The target is a DUF2750 domain-containing protein from Flavobacterium.

Target sequence: MQTFKVGDCWSVKNVSESYILVTRIDDVGNNRVVHVSYWDNQEREVLHLPISIEKFISSVKNKIGEKKVPKENLEAILVWQEDLGGVWDIEINEIIDITFSTINFEDMDLDSADLQS

Starting nanobody (VHH), numbered sequentially along the chain: EVQLVESGGGLVQPGGSLRLSCAASDYISSFNVVGWYRQAPGKGREFVAAIVIGVYTNYADSVKGRFTISRDNSKNTVYLQMNSLRAEDTAVYYCAALRVTDDIKVYWGQGTQVTVSS

Predicted starting complex, target first:
Amino acid sequence: MQTFKVGDCWSVKNVSESYILVTRIDDVGNNRVVHVSYWDNQEREVLHLPISIEKFISSVKNKIGEKKVPKENLEAILVWQEDLGGVWDIEINEIIDITFSTINFEDMDLDSADLQS
Amino acid sequence: EVQLVESGGGLVQPGGSLRLSCAASDYISSFNVVGWYRQAPGKGREFVAAIVIGVYTNYADSVKGRFTISRDNSKNTVYLQMNSLRAEDTAVYYCAALRVTDDIKVYWGQGTQVTVSS
């Protein structure tokens, strides 16, 4: 089982030349959340992803470094807490595909049929 | 069953403003993505703006700087503030929400008409 900590940088399975920074780890009862920031070579950048610990572990590939967590990344987590934010419980590559397909229509064809009577 | 109800559409002059509302029957924070899409007559559906879990907001290039997506969790409502409206913004605007559990479920509202005309 891989170990990880705040400040770790990890590559992501199934996304070429991508990485995440672990910004915070929460362990609250049965709810365990890893907070990350994400970047890839397709200029896709996400400041804050709250991910279940199990899906974080299954999504990361190799530790590639360590980095100080920027203040803005920590501030984003506080906003998420105030908004009673949710948690992703799927693989990181799937989260990225969903996140960026909501700004592209190709992956929502099933739902476009529901918009036409 | 999740329901999304849009309101706030109407007829407005070029350069004007409208605020669309999307009232959800469930907490906004229970959705992984909530956003706005639009469809003009004879065109395909296009993305406008979305809020994704975390504090991530995205906008289509054509609306950046003019439209602002926001939410009020106490009212289970997502808003789209539309400023500096143009004729090309004329469309039916749809609220959509995505929830991920063991599968992916997408919910759509019925739409609200926005018409920008002199």

All structures and effects on binding described here are computed, not measured.

## Variant 1: position 100

Changing valine 100 to phenylalanine in CDR3 is predicted to be deleterious. Valine rests against target Trp88 and Ile90, whereas the variant has no reliable binding pose. The ring may be too large for a spot that suits a small branched side chain.

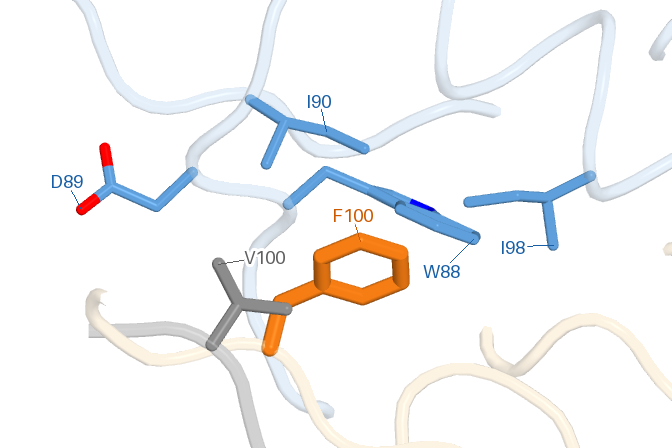
Valine 100 to phenylalanine, with the old side chain gray, the new one orange, and target residues including Trp88 and Ile90 blue. Only one of the repeated predictions is pictured each time, with dashes for its possible hydrogen bonds; a bond that most other predictions lack is treated as absent in the text.

## Variant 2: position 104

With isoleucine 104 to valine, also in CDR3, predicted affinity is lower. Isoleucine only grazes target Ile98, yet shortening it leaves the complex uncertain. So light a contact does not explain the loss.

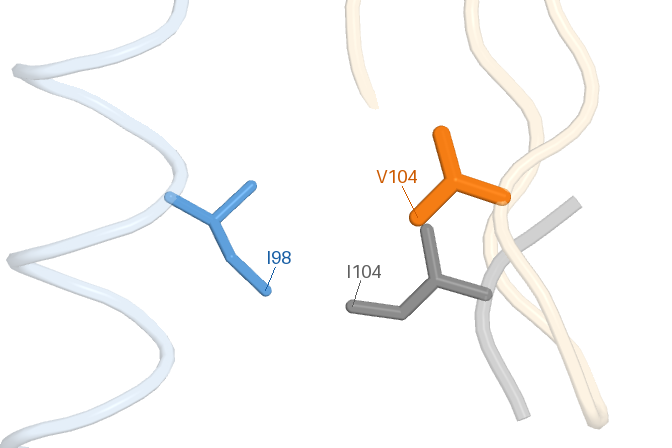
Isoleucine 104 to valine beside target Ile98.

## Variant 3: position 53

Isoleucine 53 to phenylalanine in CDR2 is disfavored by the calculation. Isoleucine nestles against target Pro50, Gly86 and Trp88, and the variant cannot be placed reliably. Both side chains are hydrophobic, so size or shape probably matters here.

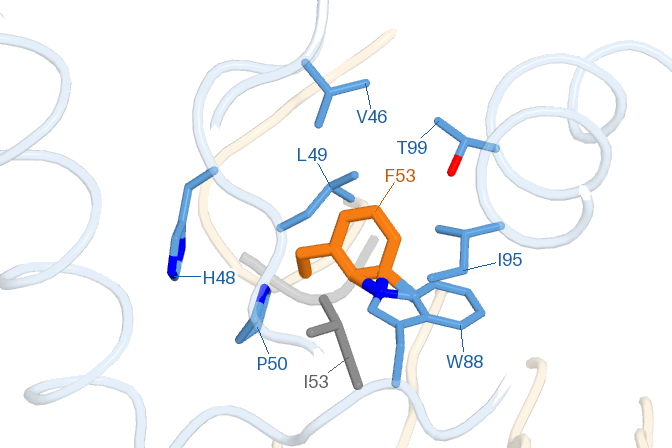
Isoleucine 53 to phenylalanine near target His48, Pro50 and Trp88.

## Variant 4: position 98

The variant with leucine 98 to tyrosine is predicted to bind worse. This CDR3 leucine makes a nonpolar contact with target Ile98, and no dependable pose emerges with tyrosine. A larger ring with a polar tip may fit poorly.

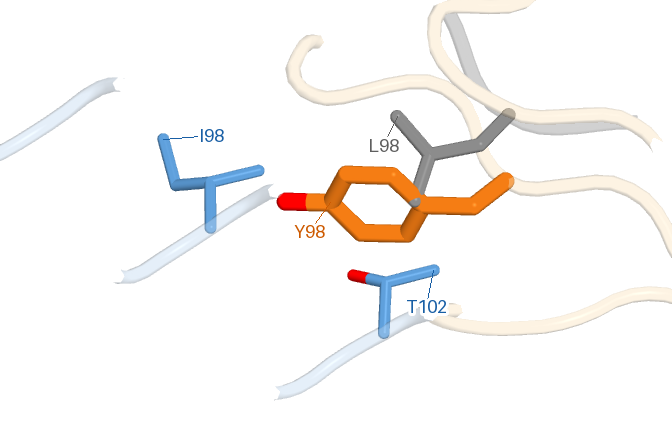
Binder leucine 98 to tyrosine near target Ile98 and Thr102.

## Variant 5: positions 29 and 55

Together, serine 29 to valine and valine 55 to isoleucine are predicted to be neutral. In CDR1, Val29 loses serine's hydrogen bond to the target Leu84 backbone and only brushes that residue and Asp83. In CDR2, Ile55 keeps the contacts with target Ala76 and Val79 and adds Trp80. Loss and gain may cancel, and neither substitution is kept.

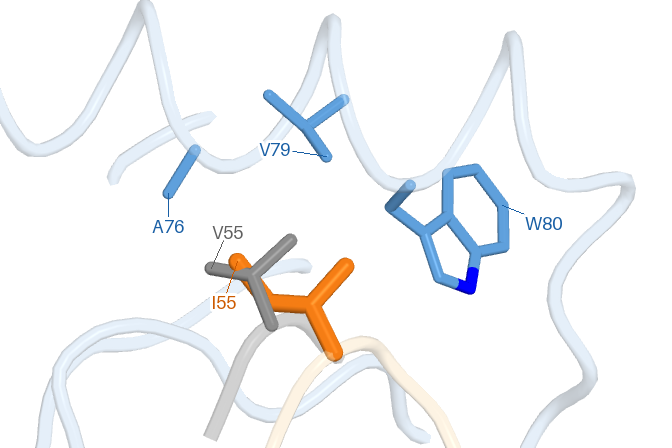
Valine 55 to isoleucine with target Ala76, Val79 and Trp80.

## Variant 6: position 55

On its own, valine 55 to isoleucine is computed to be unfavorable. Valine's packing against target Ala76 and Val79 gives way to an uncertain pose. This weakens the idea that Ile55 supplies a gain in variant 5, and the contacts do not explain why the pair fares better.

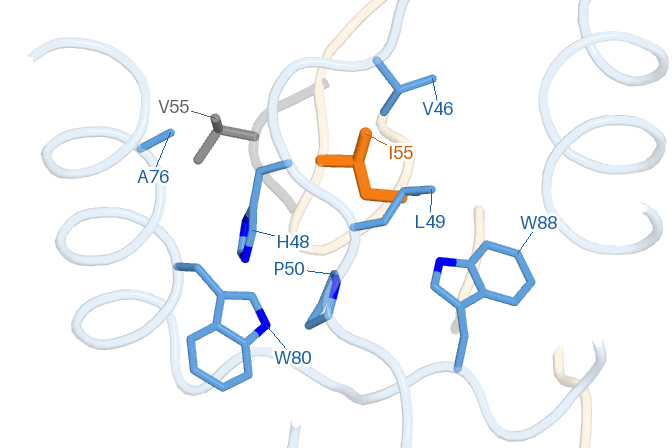
Valine 55 to isoleucine, overlaid on the earlier pose near target Ala76 and Trp80.

## Variant 7: positions 33 and 54

Combining valine 33 to isoleucine with glycine 54 to isoleucine lowers predicted affinity. In the current lead, CDR1's Val33 lightly touches target Trp88 and Ile98, while CDR2's Gly54 skims target His48, Pro50 and Trp80. The bulkier variant has no clear pose, and either substitution could be responsible.

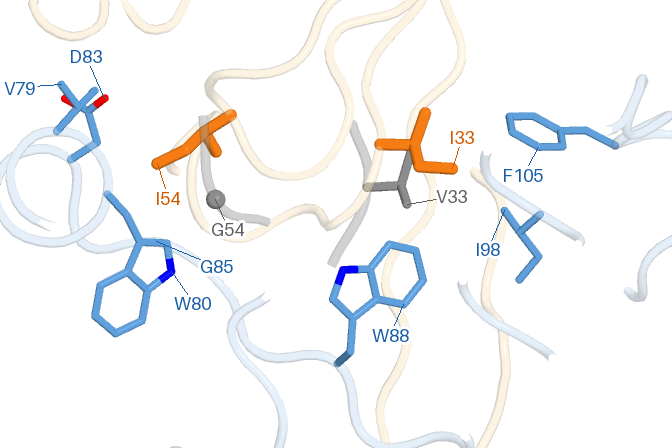
Valine 33 and glycine 54, each to isoleucine, near target Trp80, Trp88 and Ile98.

## Variant 8: positions 53 and 54

The calculation disfavors isoleucine 53 to leucine with glycine 54 to phenylalanine. The first moves a branch point beside target Pro50, Gly86 and Trp88, and the second adds a ring where there was no side chain. Either might disturb CDR2, but the pose is too uncertain to tell.

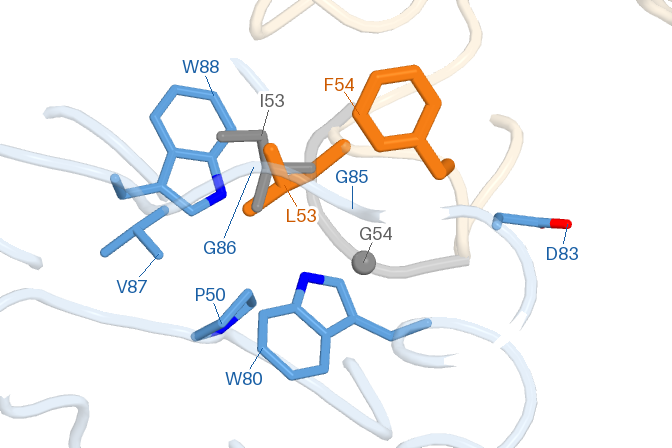
Isoleucine 53 to leucine and glycine 54 to phenylalanine near target Pro50, Trp80 and Trp88.

## Variant 9: positions 54 and 104

Glycine 54 to isoleucine plus isoleucine 104 to leucine is predicted to be deleterious. Both original residues meet the target only lightly, and the variant yields no trustworthy contacts to compare. The starting nanobody remains the current lead.

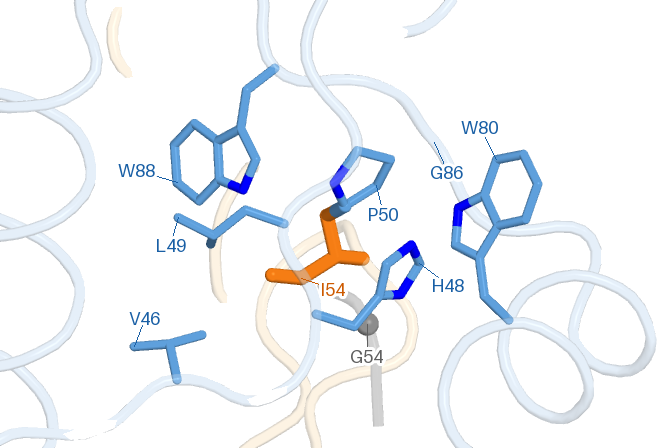
Glycine 54 to isoleucine near target His48, Pro50 and Trp80.

## Variant 10: positions 33 and 106

With valine 33 to isoleucine and threonine replacing valine 106, the nanobody is predicted to bind better. The pose shifts, and Ile33 packs against target Thr102 where valine only grazed Trp88 and Ile98. In CDR3, Thr106 firms up a faint contact with target Met108. This packing may outweigh the loss of binder Ser29's hydrogen bond to target Leu84, though neither substitution can be credited alone. The variant becomes the current lead.

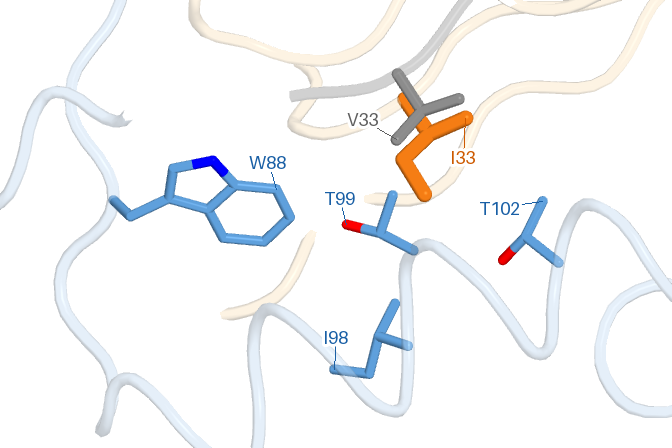
Valine 33 to isoleucine with target Trp88, Ile98, Thr99 and Thr102.

## Variant 11: positions 100 and 106

Predicted affinity is lower for valine 100 to isoleucine with threonine 106 to isoleucine. In the current lead, Val100 lies against target Ile90 and Ile98, and Thr106 against target Met108. Enlarging both leaves no reliable pose, perhaps because at least one site has little spare room.

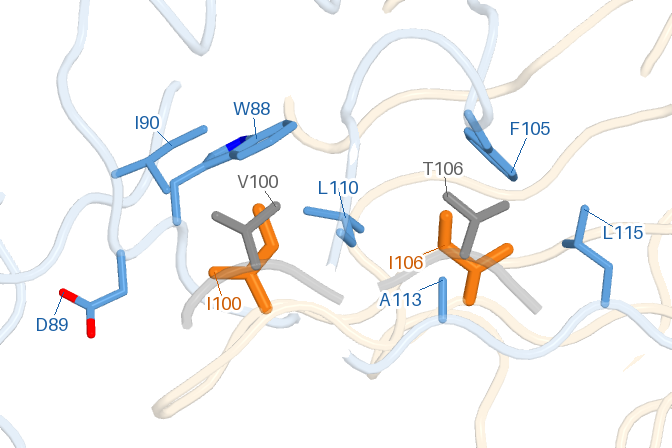
Valine 100 and threonine 106, each to isoleucine, near target Trp88, Ile90, Phe105 and Leu110.

## Variant 12: positions 53 and 105

Isoleucine 53 to leucine with lysine 105 to leucine is computed to be strongly unfavorable. Ile53 sits against target Pro50, Gly86, Val87 and Trp88, while Lys105 in CDR3 has no consistent partner. The variant cannot be placed with confidence. Position 53 is the natural suspect, but removing a charge could also matter.

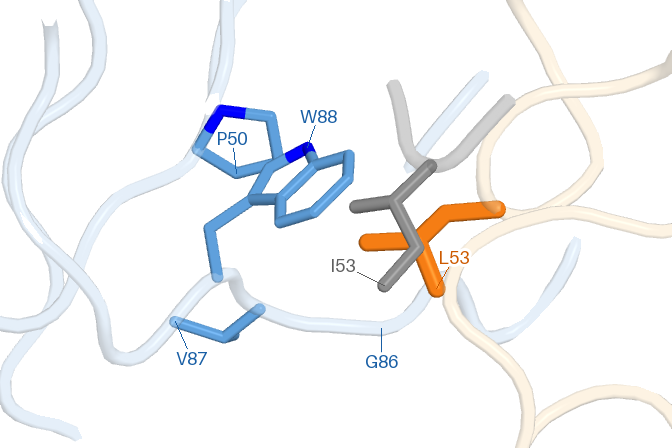
Isoleucine 53 to leucine, overlaid on the earlier pose near target Pro50, Gly86, Val87 and Trp88.

## Variant 13: positions 29 and 103

The variant carrying serine 29 to leucine and aspartate 103 to glutamate is predicted to bind worse. Like serine, Leu29 merely brushes the target loop around Leu84, and neither acidic residue at CDR3 position 103 engages the target steadily. Meanwhile, binder Leu98 loses its packing against target Ile98, which may contribute to the decline.

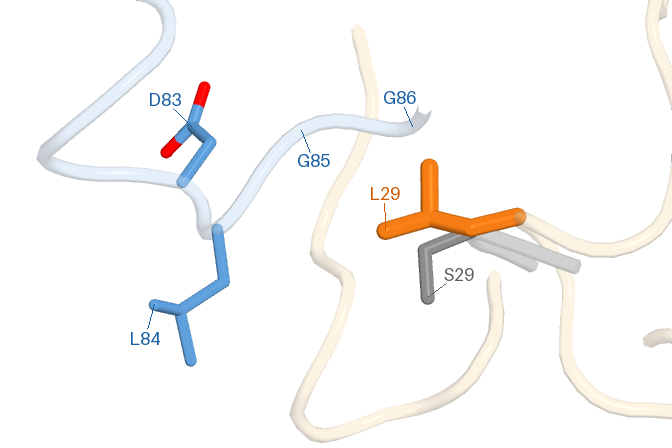
Serine 29 to leucine beside target Asp83 through Gly86.

## Variant 14: positions 53 and 54

Predicted affinity is much lower with isoleucine 53 to leucine and glycine 54 to proline. The original pair lies by target Pro50 and the Trp80 and Trp88 rings, while the variant has no settled pose. Proline restricts the backbone where glycine allows freedom, but its effect cannot be separated from leucine's.

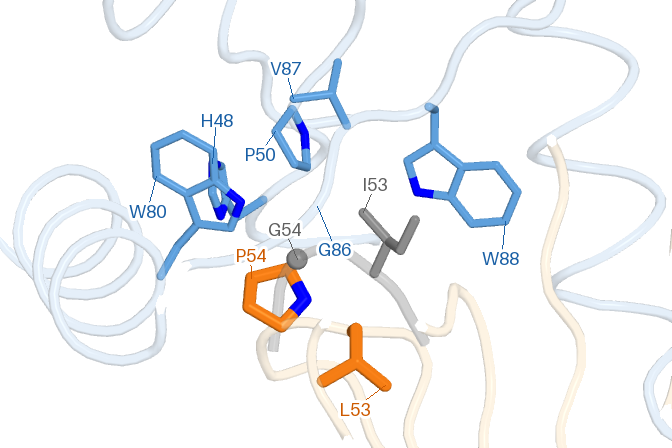
Isoleucine 53 to leucine and glycine 54 to proline near target Pro50, Trp80 and Trp88.

## Variant 15: position 58

Asparagine 58 to tyrosine in CDR2 is predicted to be beneficial. Tyrosine keeps the contact with target Ile103 and reaches Thr99, while binder Tyr56 gains packing against target Leu47. The broad ring probably covers this target helix better than a small amide does. Tyr58 joins the current lead.

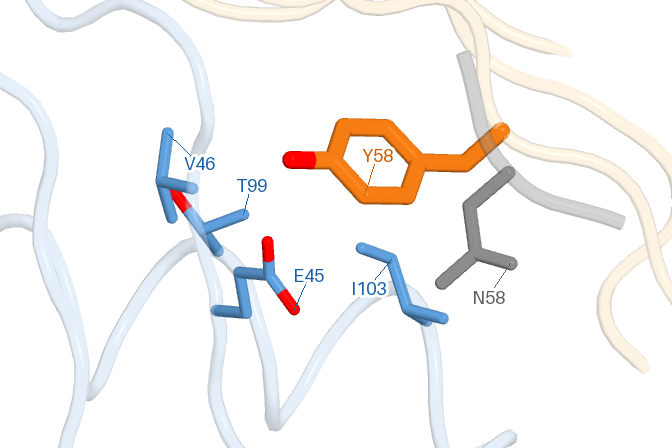
Asparagine 58 to tyrosine with target Glu45, Val46, Thr99 and Ile103.

## Variant 16: positions 53 and 58

The calculation strongly disfavors isoleucine 53 to proline with tyrosine 58 to threonine. This replaces both the side chain seated against target Pro50 and Trp88 and the ring covering target Thr99 and Ile103. No dependable pose remains, plausibly because CDR2 loses too much packing.

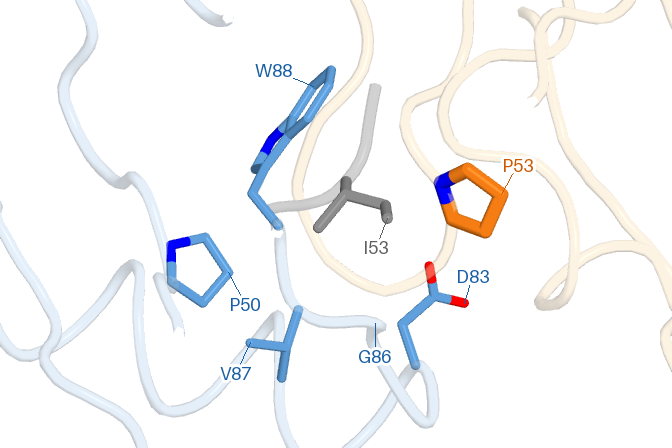
Isoleucine 53 to proline, overlaid on the earlier pose near target Pro50, Gly86 and Trp88.

## Variant 17: position 32

With asparagine 32 to threonine in CDR1, the nanobody is predicted to bind far worse. Asn32 lies against target Trp88, and the variant's placement is uncertain. A flat amide may suit the indole ring, or support the loop's shape, better than branched threonine.

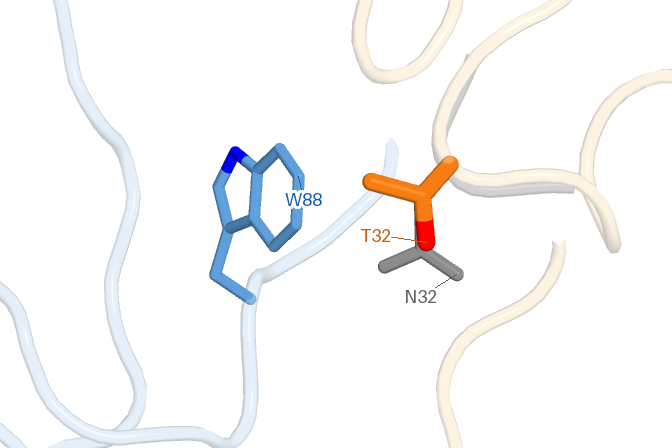
Asparagine 32 to threonine, overlaid on the earlier pose beside target Trp88.

## Variant 18: positions 54 and 56

Glycine 54 to leucine with tyrosine 56 to serine is favored by the calculation. Where glycine only skimmed target His48 and Trp80, Leu54 packs against Asp83 and Gly85. Ser56 gives up tyrosine's packing against target Val46 and Leu47, touching them and His48 only lightly.

Elsewhere, binder Tyr58 gains a hydrogen bond to the target Glu45 backbone, and framework Arg45 and Trp108 meet target Phe105. Binder Val52, Ile53 and Tyr58 lose packing against target Trp88, Val87 and Thr99, respectively. Redistributing bulk in CDR2 may let the whole nanobody sit better. Both substitutions enter the current lead, their separate effects unknown.

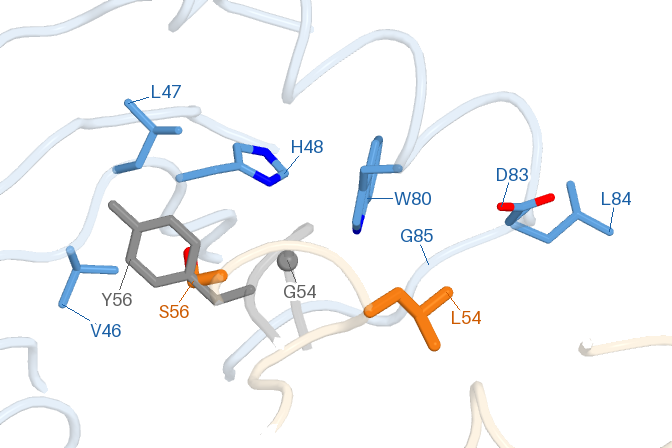
Glycine 54 to leucine and tyrosine 56 to serine near target Val46, Leu47, Asp83 and Gly85.

## Variant 19: position 58

Tyrosine 58 to isoleucine is predicted to be strongly deleterious. Isoleucine still contacts target Phe100 and Ile103, but the hydrogen bond to the target Glu45 backbone disappears, as does binder Val100's packing against target Ile98. Gains elsewhere, including a hydrogen bond from binder Ser56 to the target Leu47 backbone, do not compensate. Tyrosine's reach and hydrogen bonding probably offer more than hydrophobicity alone.

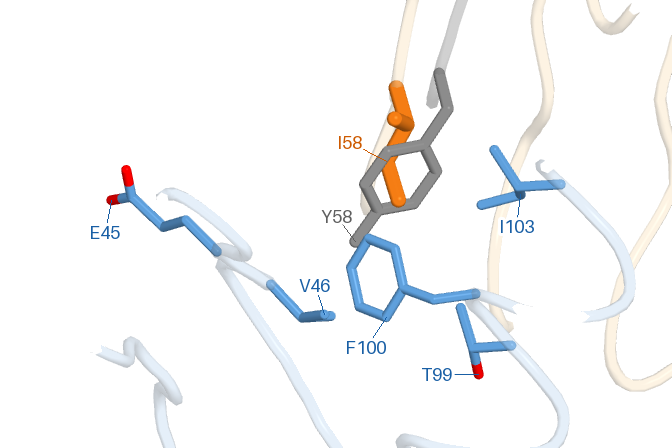
Tyrosine 58 to isoleucine near target Glu45, Phe100 and Ile103.

## The resulting design

The best design is variant 18, predicted to bind far better than the start, with moderate confidence in its modelled interface. It carries the new residues Ile33, Leu54, Ser56, Tyr58 and Thr106.

Final sequence: EVQLVESGGGLVQPGGSLRLSCAASDYISSFNIVGWYRQAPGKGREFVAAIVILVSTYYADSVKGRFTISRDNSKNTVYLQMNSLRAEDTAVYYCAALRVTDDIKTYWGQGTQVTVSS

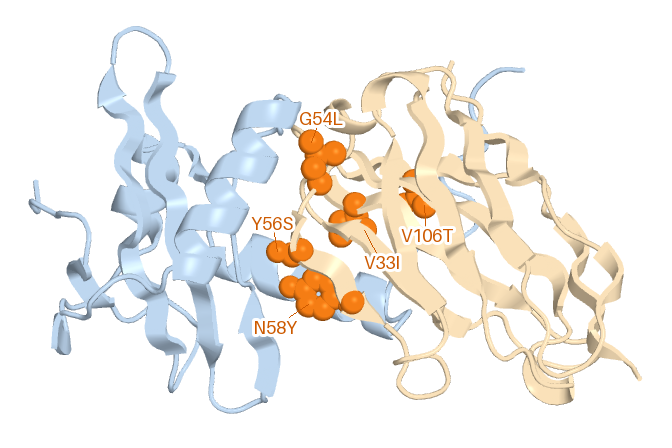
The final complex, with the target pale blue, the binder pale orange, and side chains that differ from the start as orange spheres.

## What this target wants

Around target Trp88, the predictions favor keeping the binder's small amide at Asn32 and branched aliphatic side chains at Ile53 and Val100. They also favor Val55 against target Ala76 and Trp80, and Ile104 against target Ile98. At binder position 58 they prefer tyrosine, which combines packing against target Phe100 and Ile103 with a hydrogen bond to the Glu45 backbone. Ile33 with Thr106, and Leu54 with Ser56, are supported only as pairs, each joining an aliphatic residue with a small polar one.

The framework also carries the modelled interface, although no variant tests it. Its Tyr37, Arg45 and Trp108 gather around target Phe105, its Phe47 meets target Ile103, and its Arg71 forms a salt bridge with target Asp83.

On the binder, the predictions argue against phenylalanine at 53 or 100, tyrosine at 98, valine at 104, isoleucine alone at 55, and especially threonine at 32 or isoleucine at 58. Every variant that replaces Ile53 is disfavored, though most also carry a second substitution.